# Nanobody mutations against a PaaI family thioesterase

The target is a PaaI family thioesterase from Actinomycetes.

Target sequence: MVNPPPAVGEPLLRDRLGIEVLSATPDGVTARMPVHGNRQPAGLLAGGASCMLAESTASLAAHLHAAELGGTALGVELNATHHRPVRDGFVTAVTRALRRGCRVATYEVTITDDTGALVCTARVTCLVTGVSS

Starting nanobody, numbered sequentially along the chain: QVQLQESGGGLVQAGGSLRLSCAASGSNFIINIMGWYRQAPGKEREFVAGITQEGRPKYADSVKGRFTISRDNDTVYLQMNSLKPEDTAVYYCAALVVNMRGSSWLNDYWGQGTQVTVSS

A model of the two together, with the target as the first chain:
Amino acid sequence: MVNPPPAVGEPLLRDRLGIEVLSATPDGVTARMPVHGNRQPAGLLAGGASCMLAESTASLAAHLHAAELGGTALGVELNATHHRPVRDGFVTAVTRALRRGCRVATYEVTITDDTGALVCTARVTCLVTGVSS
Amino acid sequence: QVQLQESGGGLVQAGGSLRLSCAASGSNFIINIMGWYRQAPGKEREFVAGITQEGRPKYADSVKGRFTISRDNDTVYLQMNSLKPEDTAVYYCAALVVNMRGSSWLNDYWGQGTQVTVSS
């Protein structure tokens, strides 16, 4: 009998970053993250926090995709470009499937600020495992 | 918290039909896959049917052609036709749930089960 993994027992990184999932399907995830609590020393949103937002949303979409196939997913590559600084408010990530394969799933992530301005783009590649043929 | 409530079980003669329903309720969740499992006395729980958020069904080989799963938002149905005595079991609703916040990402939730008894 397969049970879900036990809880980690401490806050997950997505919780520490304040990431809230707004929608989630195997084809895409929308999530928000506050700038507050995620700033680099100059007071702007840390680029690494944007990377974690991208990784988290793509990983969730990939896990949902793999679950439909009876398997699981692992992130194996993240590429991100930071286009615009953000000082206050929130950023929103929209993650969209580029390919949902039996062995590999790829996602693109677009992160915008509260005005809709482009903050970061990313591509995430996930390995799909545990799929029965 | 997500709660799953099954209904529609009962006693039926072989060749008959039953329709099971399962409604999900609660807050702060997104339901991905919903489905049905069953457990006969002395046996392990086994998959019966599942349906994705988009309505894509899957069936165990033992029920293909006789059972139909369908879904309306967070409610799932199992139409069971041409019932056989070996279909006798407790039927459990299950859902794969995404938590919108918190420490647990994905969880399986289960109903309490509904008895289906098929007499010969």

Every structure and effect on binding described here is computed, not measured in an experiment.

## The CDR3 and CDR2 loops

Is S103G, in the binder's CDR3, a good or bad idea for binding?

A good idea: predicted affinity rises. Ser103 only grazes target Leu12 and Asp15, whereas Gly103 hydrogen-bonds to Asp15 through its backbone. Binder Arg101 also gains a salt bridge with target Glu20, binder Gln53 a hydrogen bond to target Ala24, and binder Leu106 a contact with target Leu64. Glycine's flexibility may let the loop settle closer. This variant becomes the template, the design on which further mutations are made.

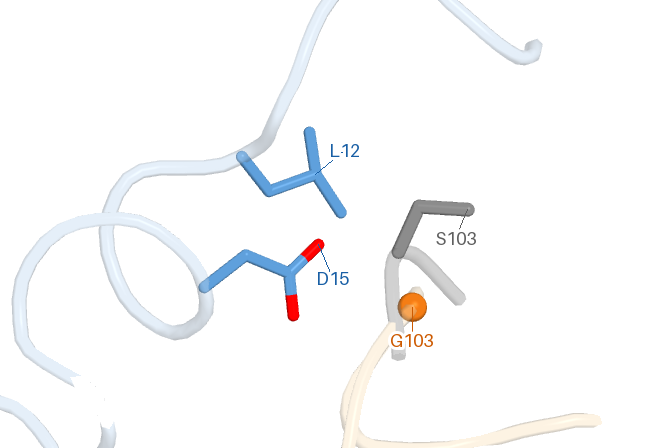
S103G beside target Leu12 and Asp15, with the old side chain gray, the new one orange and target residues blue. Each close-up shows one of several predicted models, with close polar atoms joined by dashes; the text counts only contacts that most of the models share.

If I introduce R56L, L106R and D108N, does binding go down?

Yes, it is predicted to drop. In CDR2, Leu56 loses arginine's salt bridge with target Glu68. In CDR3, Arg106 keeps target Leu60 and hydrogen-bonds to His63, but gives up the nonpolar Val2 and Leu64. Binder position 108 shifts from target Met1 to Asn3. The lost charge pair or the reduced hydrophobic contact could be responsible, and the template stays.

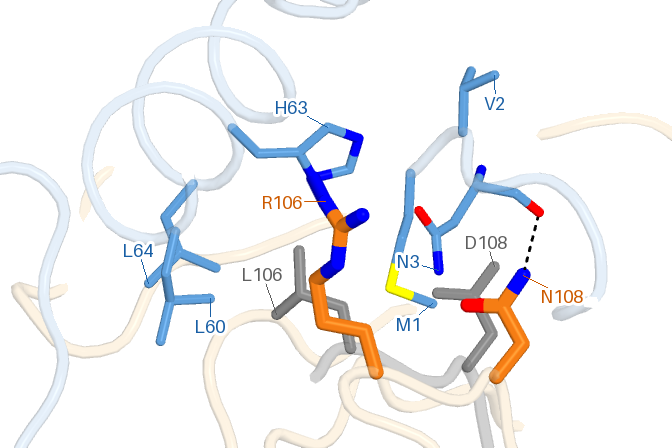
L106R and D108N with target Met1, Val2, Asn3, Leu60, His63 and Leu64.

Would the R56P variant outcompete the template for the target?

No, it is predicted to lose. Binder Arg56 pairs with target Glu68, despite lying near the like charge of target Arg100, while proline makes no lasting contact. Binder Gln53 also loses its bond to target Ala24. The salt bridge seems worth the nearby repulsion, though proline may also distort CDR2.

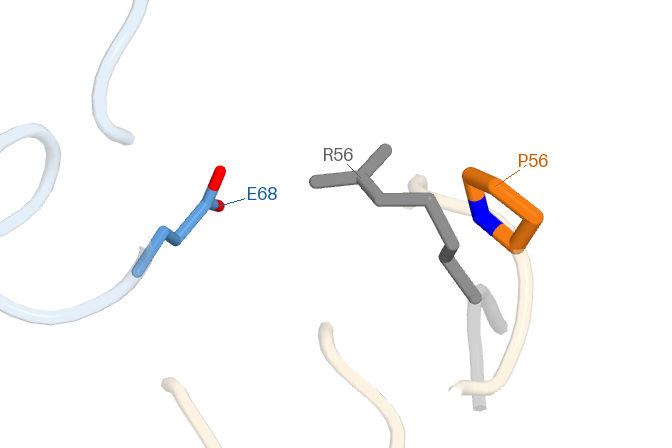
R56P beside target Glu68.

Should G103F improve, impair or maintain binding?

It likely impairs binding, by the prediction. The backbone bond from binder Gly103 to target Asp15 disappears, and phenylalanine merely brushes Leu12 and Asp15. Binder Leu106 also loses target Val2 and Leu64. The ring apparently finds no pocket to repay the lost flexibility, so Gly103 stays.

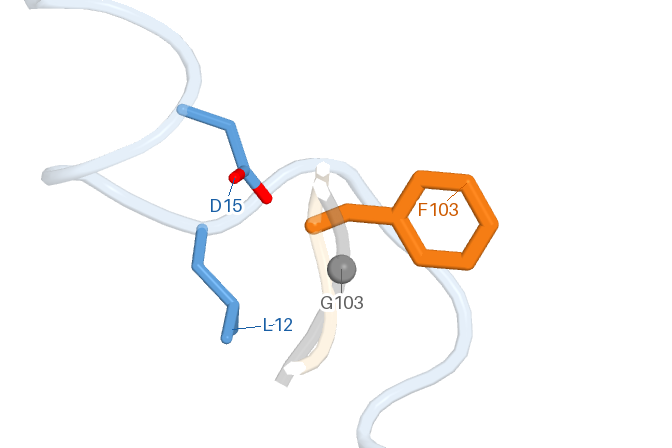
G103F beside target Leu12 and Asp15.

What about K58R, M100R and G103S together: good idea or bad?

Bad, since modelled binding drops. Binder Arg58 loses lysine's hydrogen bond to the backbone of target Glu68, and binder Ser103 loses the bond to target Asp15. In CDR3, Arg100 keeps the backbone pairing with target Val21 and replaces methionine's packing with hydrogen bonds to the Val21 and Leu22 backbone. These new bonds apparently do not cover the losses, and the set is dropped.

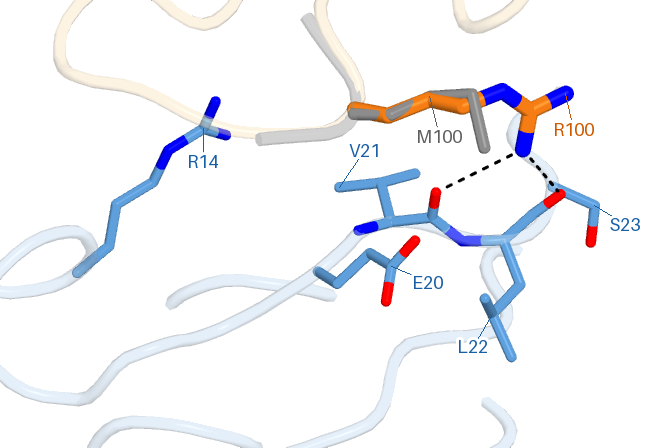
M100R with target Arg14, Glu20, Val21, Leu22 and Ser23.

If I make M100A, R101K and L106V, does binding fall?

Yes, predicted binding falls steeply. All three CDR3 side chains shrink. Ala100 keeps its backbone bond to target Val21 but no longer packs there. Lys101 still touches target Glu20, without the salt bridge. Val106 retains target His63 but loses Val2, Leu60 and Leu64. Binder Trp105 also slips from target Ile19 and Val21. Reach seems to matter even where charge or hydrophobicity is conserved. The template is unchanged.

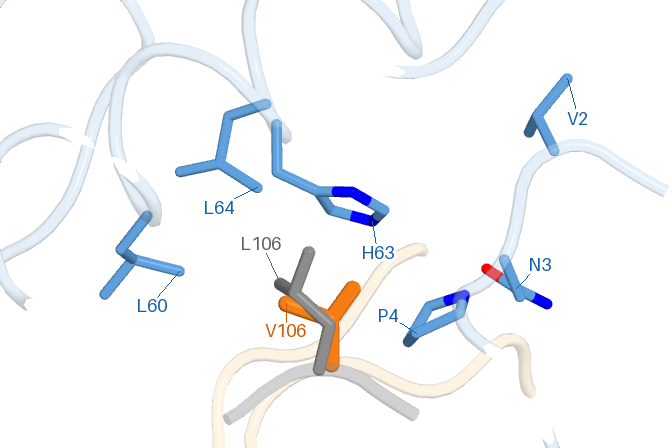
L106V with target Val2, Asn3, Pro4, Leu60, His63 and Leu64.

Would a variant carrying A94M, G102H and G103E outcompete the template?

No, it is expected to lose by a wide margin. In the template's CDR3, Ala94 has no stable target contact, Gly102 skims target Arg14 and Asp15, and Gly103 bonds to that aspartate. The variant cannot be placed reliably, so its contacts are unknown. Replacing both glycines may strain the loop, and glutamate could repel target Asp15, but both ideas are conjecture.

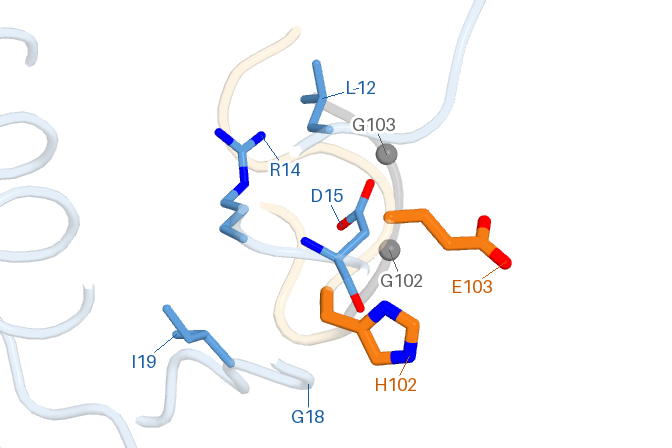
G103E and G102H with target Leu12, Arg14, Asp15, Gly18 and Ile19.

Do you expect R101S, G103S and S104D to improve, impair or maintain binding?

They are predicted to impair it severely. Binder Ser101 loses the salt bridge to target Glu20, and binder Ser103 the bond to target Asp15. Binder Asp104 gives up serine's faint contacts with target Pro4, Leu12 and Arg14. Making CDR3 more negative beside two acidic target residues probably adds to the cost. None of these mutations is kept.

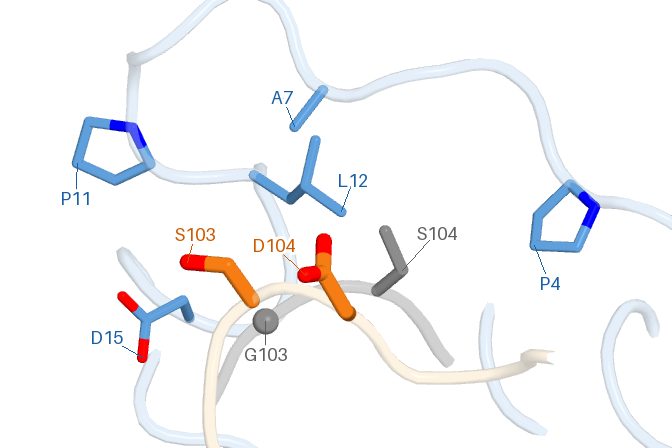
G103S and S104D with target Pro4, Ala7, Pro11, Leu12 and Asp15.

## CDR1 and the contacts along the target helix

Is combining I30F, V98L and W105S a good or bad idea?

A bad idea: computed binding drops sharply, and the template stands. There, Ile30 in CDR1 rests on target Ser23. In CDR3, Val98 lies against target Val21, Ala24, Leu60 and Leu64, and Trp105 against target Arg14, Ile19, Val21, Ser56 and Leu60. The variant has no trustworthy modelled arrangement. Removing the large ring that spans strand and helix is a plausible cause, but it is not tested alone.

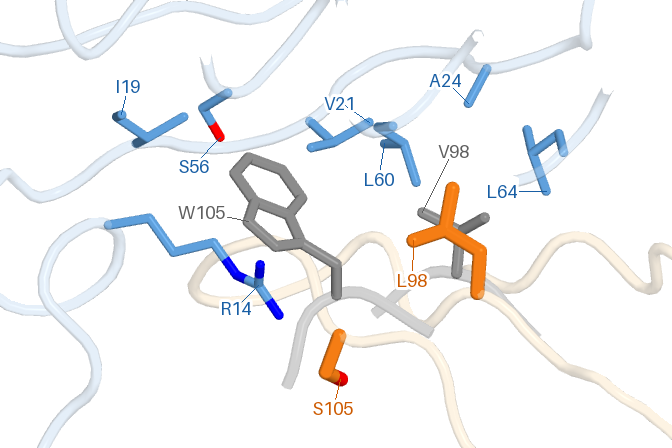
V98L and W105S with target Arg14, Ile19, Val21, Ala24, Ser56, Leu60 and Leu64.

If I introduce I33L, does binding go down?

No, it is predicted to go up. In CDR1, Ile33 touches target Glu68, while Leu33 reaches both Ala67 and Glu68. Leucine's different branching may fit this end of the helix better. Binder Gln53 loses its bond to target Ala24, however, and packing on target Val21 diminishes, so the contacts explain the gain only partly. Leu33 joins the template.

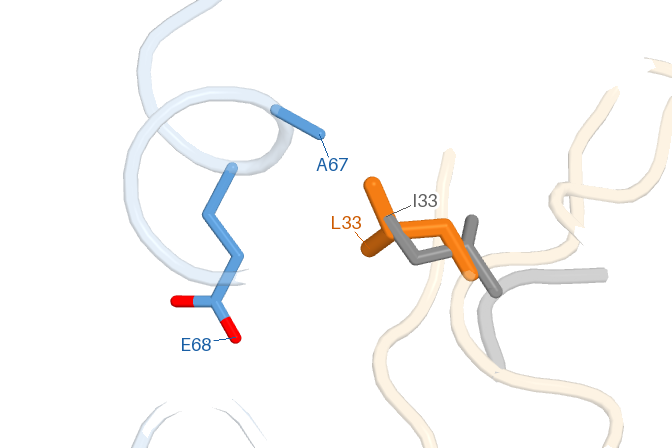
I33L beside target Ala67 and Glu68.

Would a variant with Q53M, K58R and D108R outcompete the template?

Yes, the prediction suggests it would. Met53 and Arg58 in CDR2 remain marginal contacts, near target Ala24 and Glu68 respectively. In CDR3, Arg108 gives up aspartate's hydrogen bonds to the backbone of target Val2 and Asn3. Elsewhere, binder Arg45 now meets target Met1, and binder Tyr109 lies against target Asn3 and Pro4. The benefit may come indirectly from repacking around the target's N-terminus. All three mutations enter the template, with none individually credited.

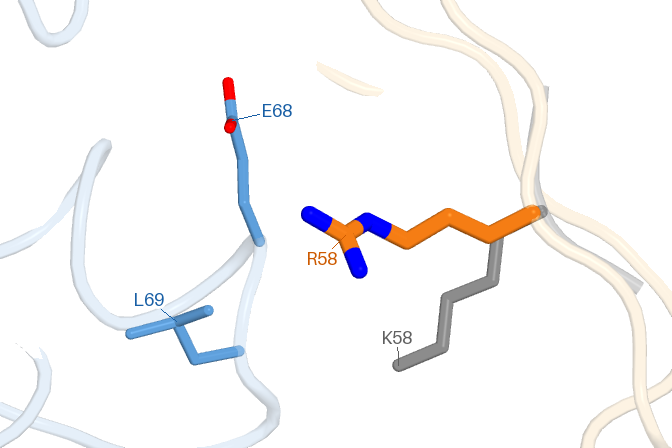
K58R beside target Glu68 and Leu69.

On this template, should R56P improve, impair or maintain binding?

It is expected to impair binding. Proline again removes the salt bridge to target Glu68. Binder Thr52 gains a hydrogen bond to that glutamate, and binder Glu54 no longer crowds it with a like charge, yet neither change appears to compensate. Arg56 stays.

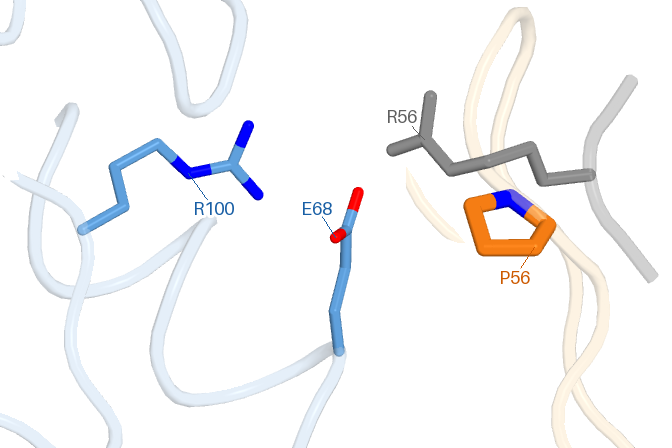
R56P with target Glu68 and Arg100.

## CDR3 against the target's strand and N-terminus

Is M100R on its own a good or bad idea?

A bad one, as predicted affinity falls. Both residues make backbone hydrogen bonds to target Arg14 and Val21. Arginine trades methionine's packing against target Leu22 for bonds to the Val21 and Leu22 backbone. Stripping water from a charged group may cost more than those bonds return, so Met100 is retained.

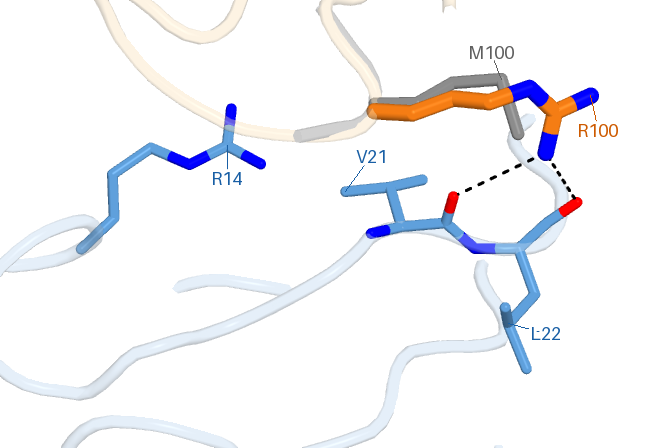
M100R with target Arg14, Val21 and Leu22.

If I combine M100L, G103S and R108D, does binding weaken?

Yes, modelled binding weakens greatly. Binder Leu100 loses the backbone bonds to target Arg14 and Val21 and hardly reaches Leu22. Binder Ser103 still touches target Asp15 but bonds to Arg14 instead, and binder Asp108 regains a bond to target Asn3. Packing on target Met1, Ser23 and Leu60 is also reduced. Loosened pairing with the strand may be the main cost, though the mutations are not separated. The template stays.

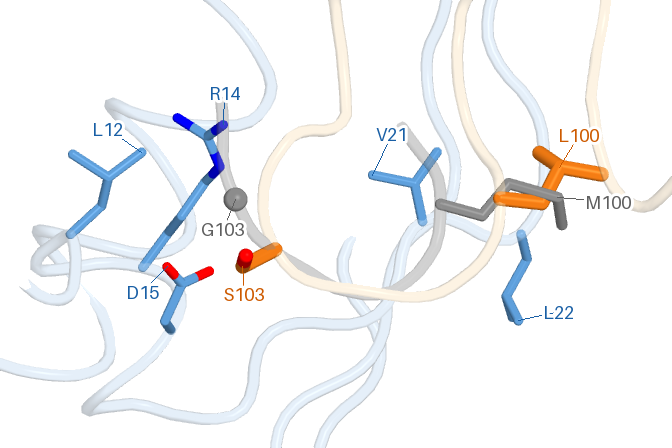
M100L and G103S with target Leu12, Arg14, Asp15, Val21 and Leu22.

Would a variant with R58H, S104H and Y109R beat the template to the target?

No, by the prediction it would lose. Binder His58 stays peripheral, and binder His104 gains packing against target Pro5 and Leu12. Binder Arg109, however, loses tyrosine's contacts with target Asn3 and Pro4, while binder Arg45 and Trp110 let go of target Met1. Losses around the N-terminus plausibly outweigh the new packing.

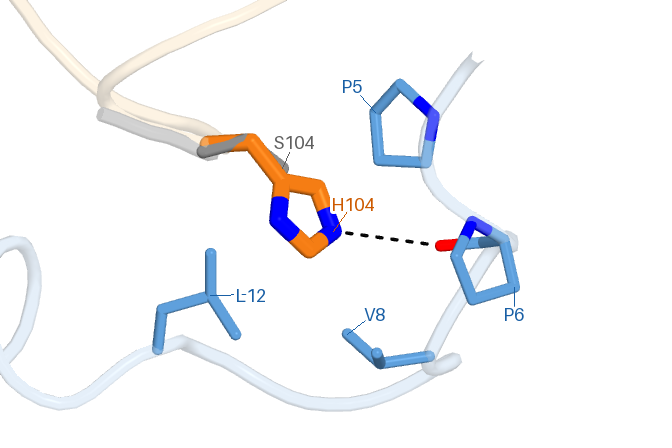
S104H with target Pro5, Pro6, Val8 and Leu12.

## The whole interface

The best design carries I33L, Q53M, K58R, S103G and D108R, and is predicted to bind far better than the starting nanobody.

Final sequence: QVQLQESGGGLVQAGGSLRLSCAASGSNFIINLMGWYRQAPGKEREFVAGITMEGRPRYADSVKGRFTISRDNDTVYLQMNSLKPEDTAVYYCAALVVNMRGGSWLNRYWGQGTQVTVSS

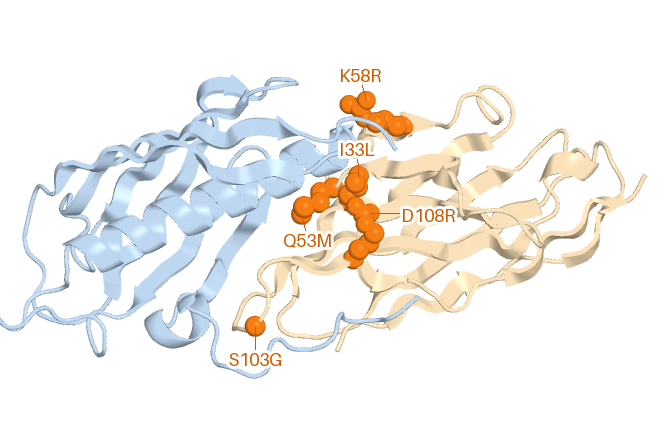
The final complex, with the target pale blue, the binder pale orange and side chains that differ from the start as orange spheres.

The predictions favor a hydrophobic CDR3 core, with Val98, Trp105 and Leu106 covering the target surface around Val21, Leu60 and Leu64. They prefer methionine at binder position 100, whose backbone pairs with the target strand, and glycine at 103, whose backbone reaches target Asp15. Binder Arg56 and Arg101 supply salt bridges to target Glu68 and Glu20, respectively. Leucine suits binder position 33, and aromatic Tyr109 and Trp110 cover the target's N-terminus.

Single mutations argue against proline at binder position 56, arginine at 100, and serine or phenylalanine at 103. Combined mutations suggest, less certainly, avoiding smaller side chains in the core, acidic residues near target Asp15, and loss of the ring at binder position 109.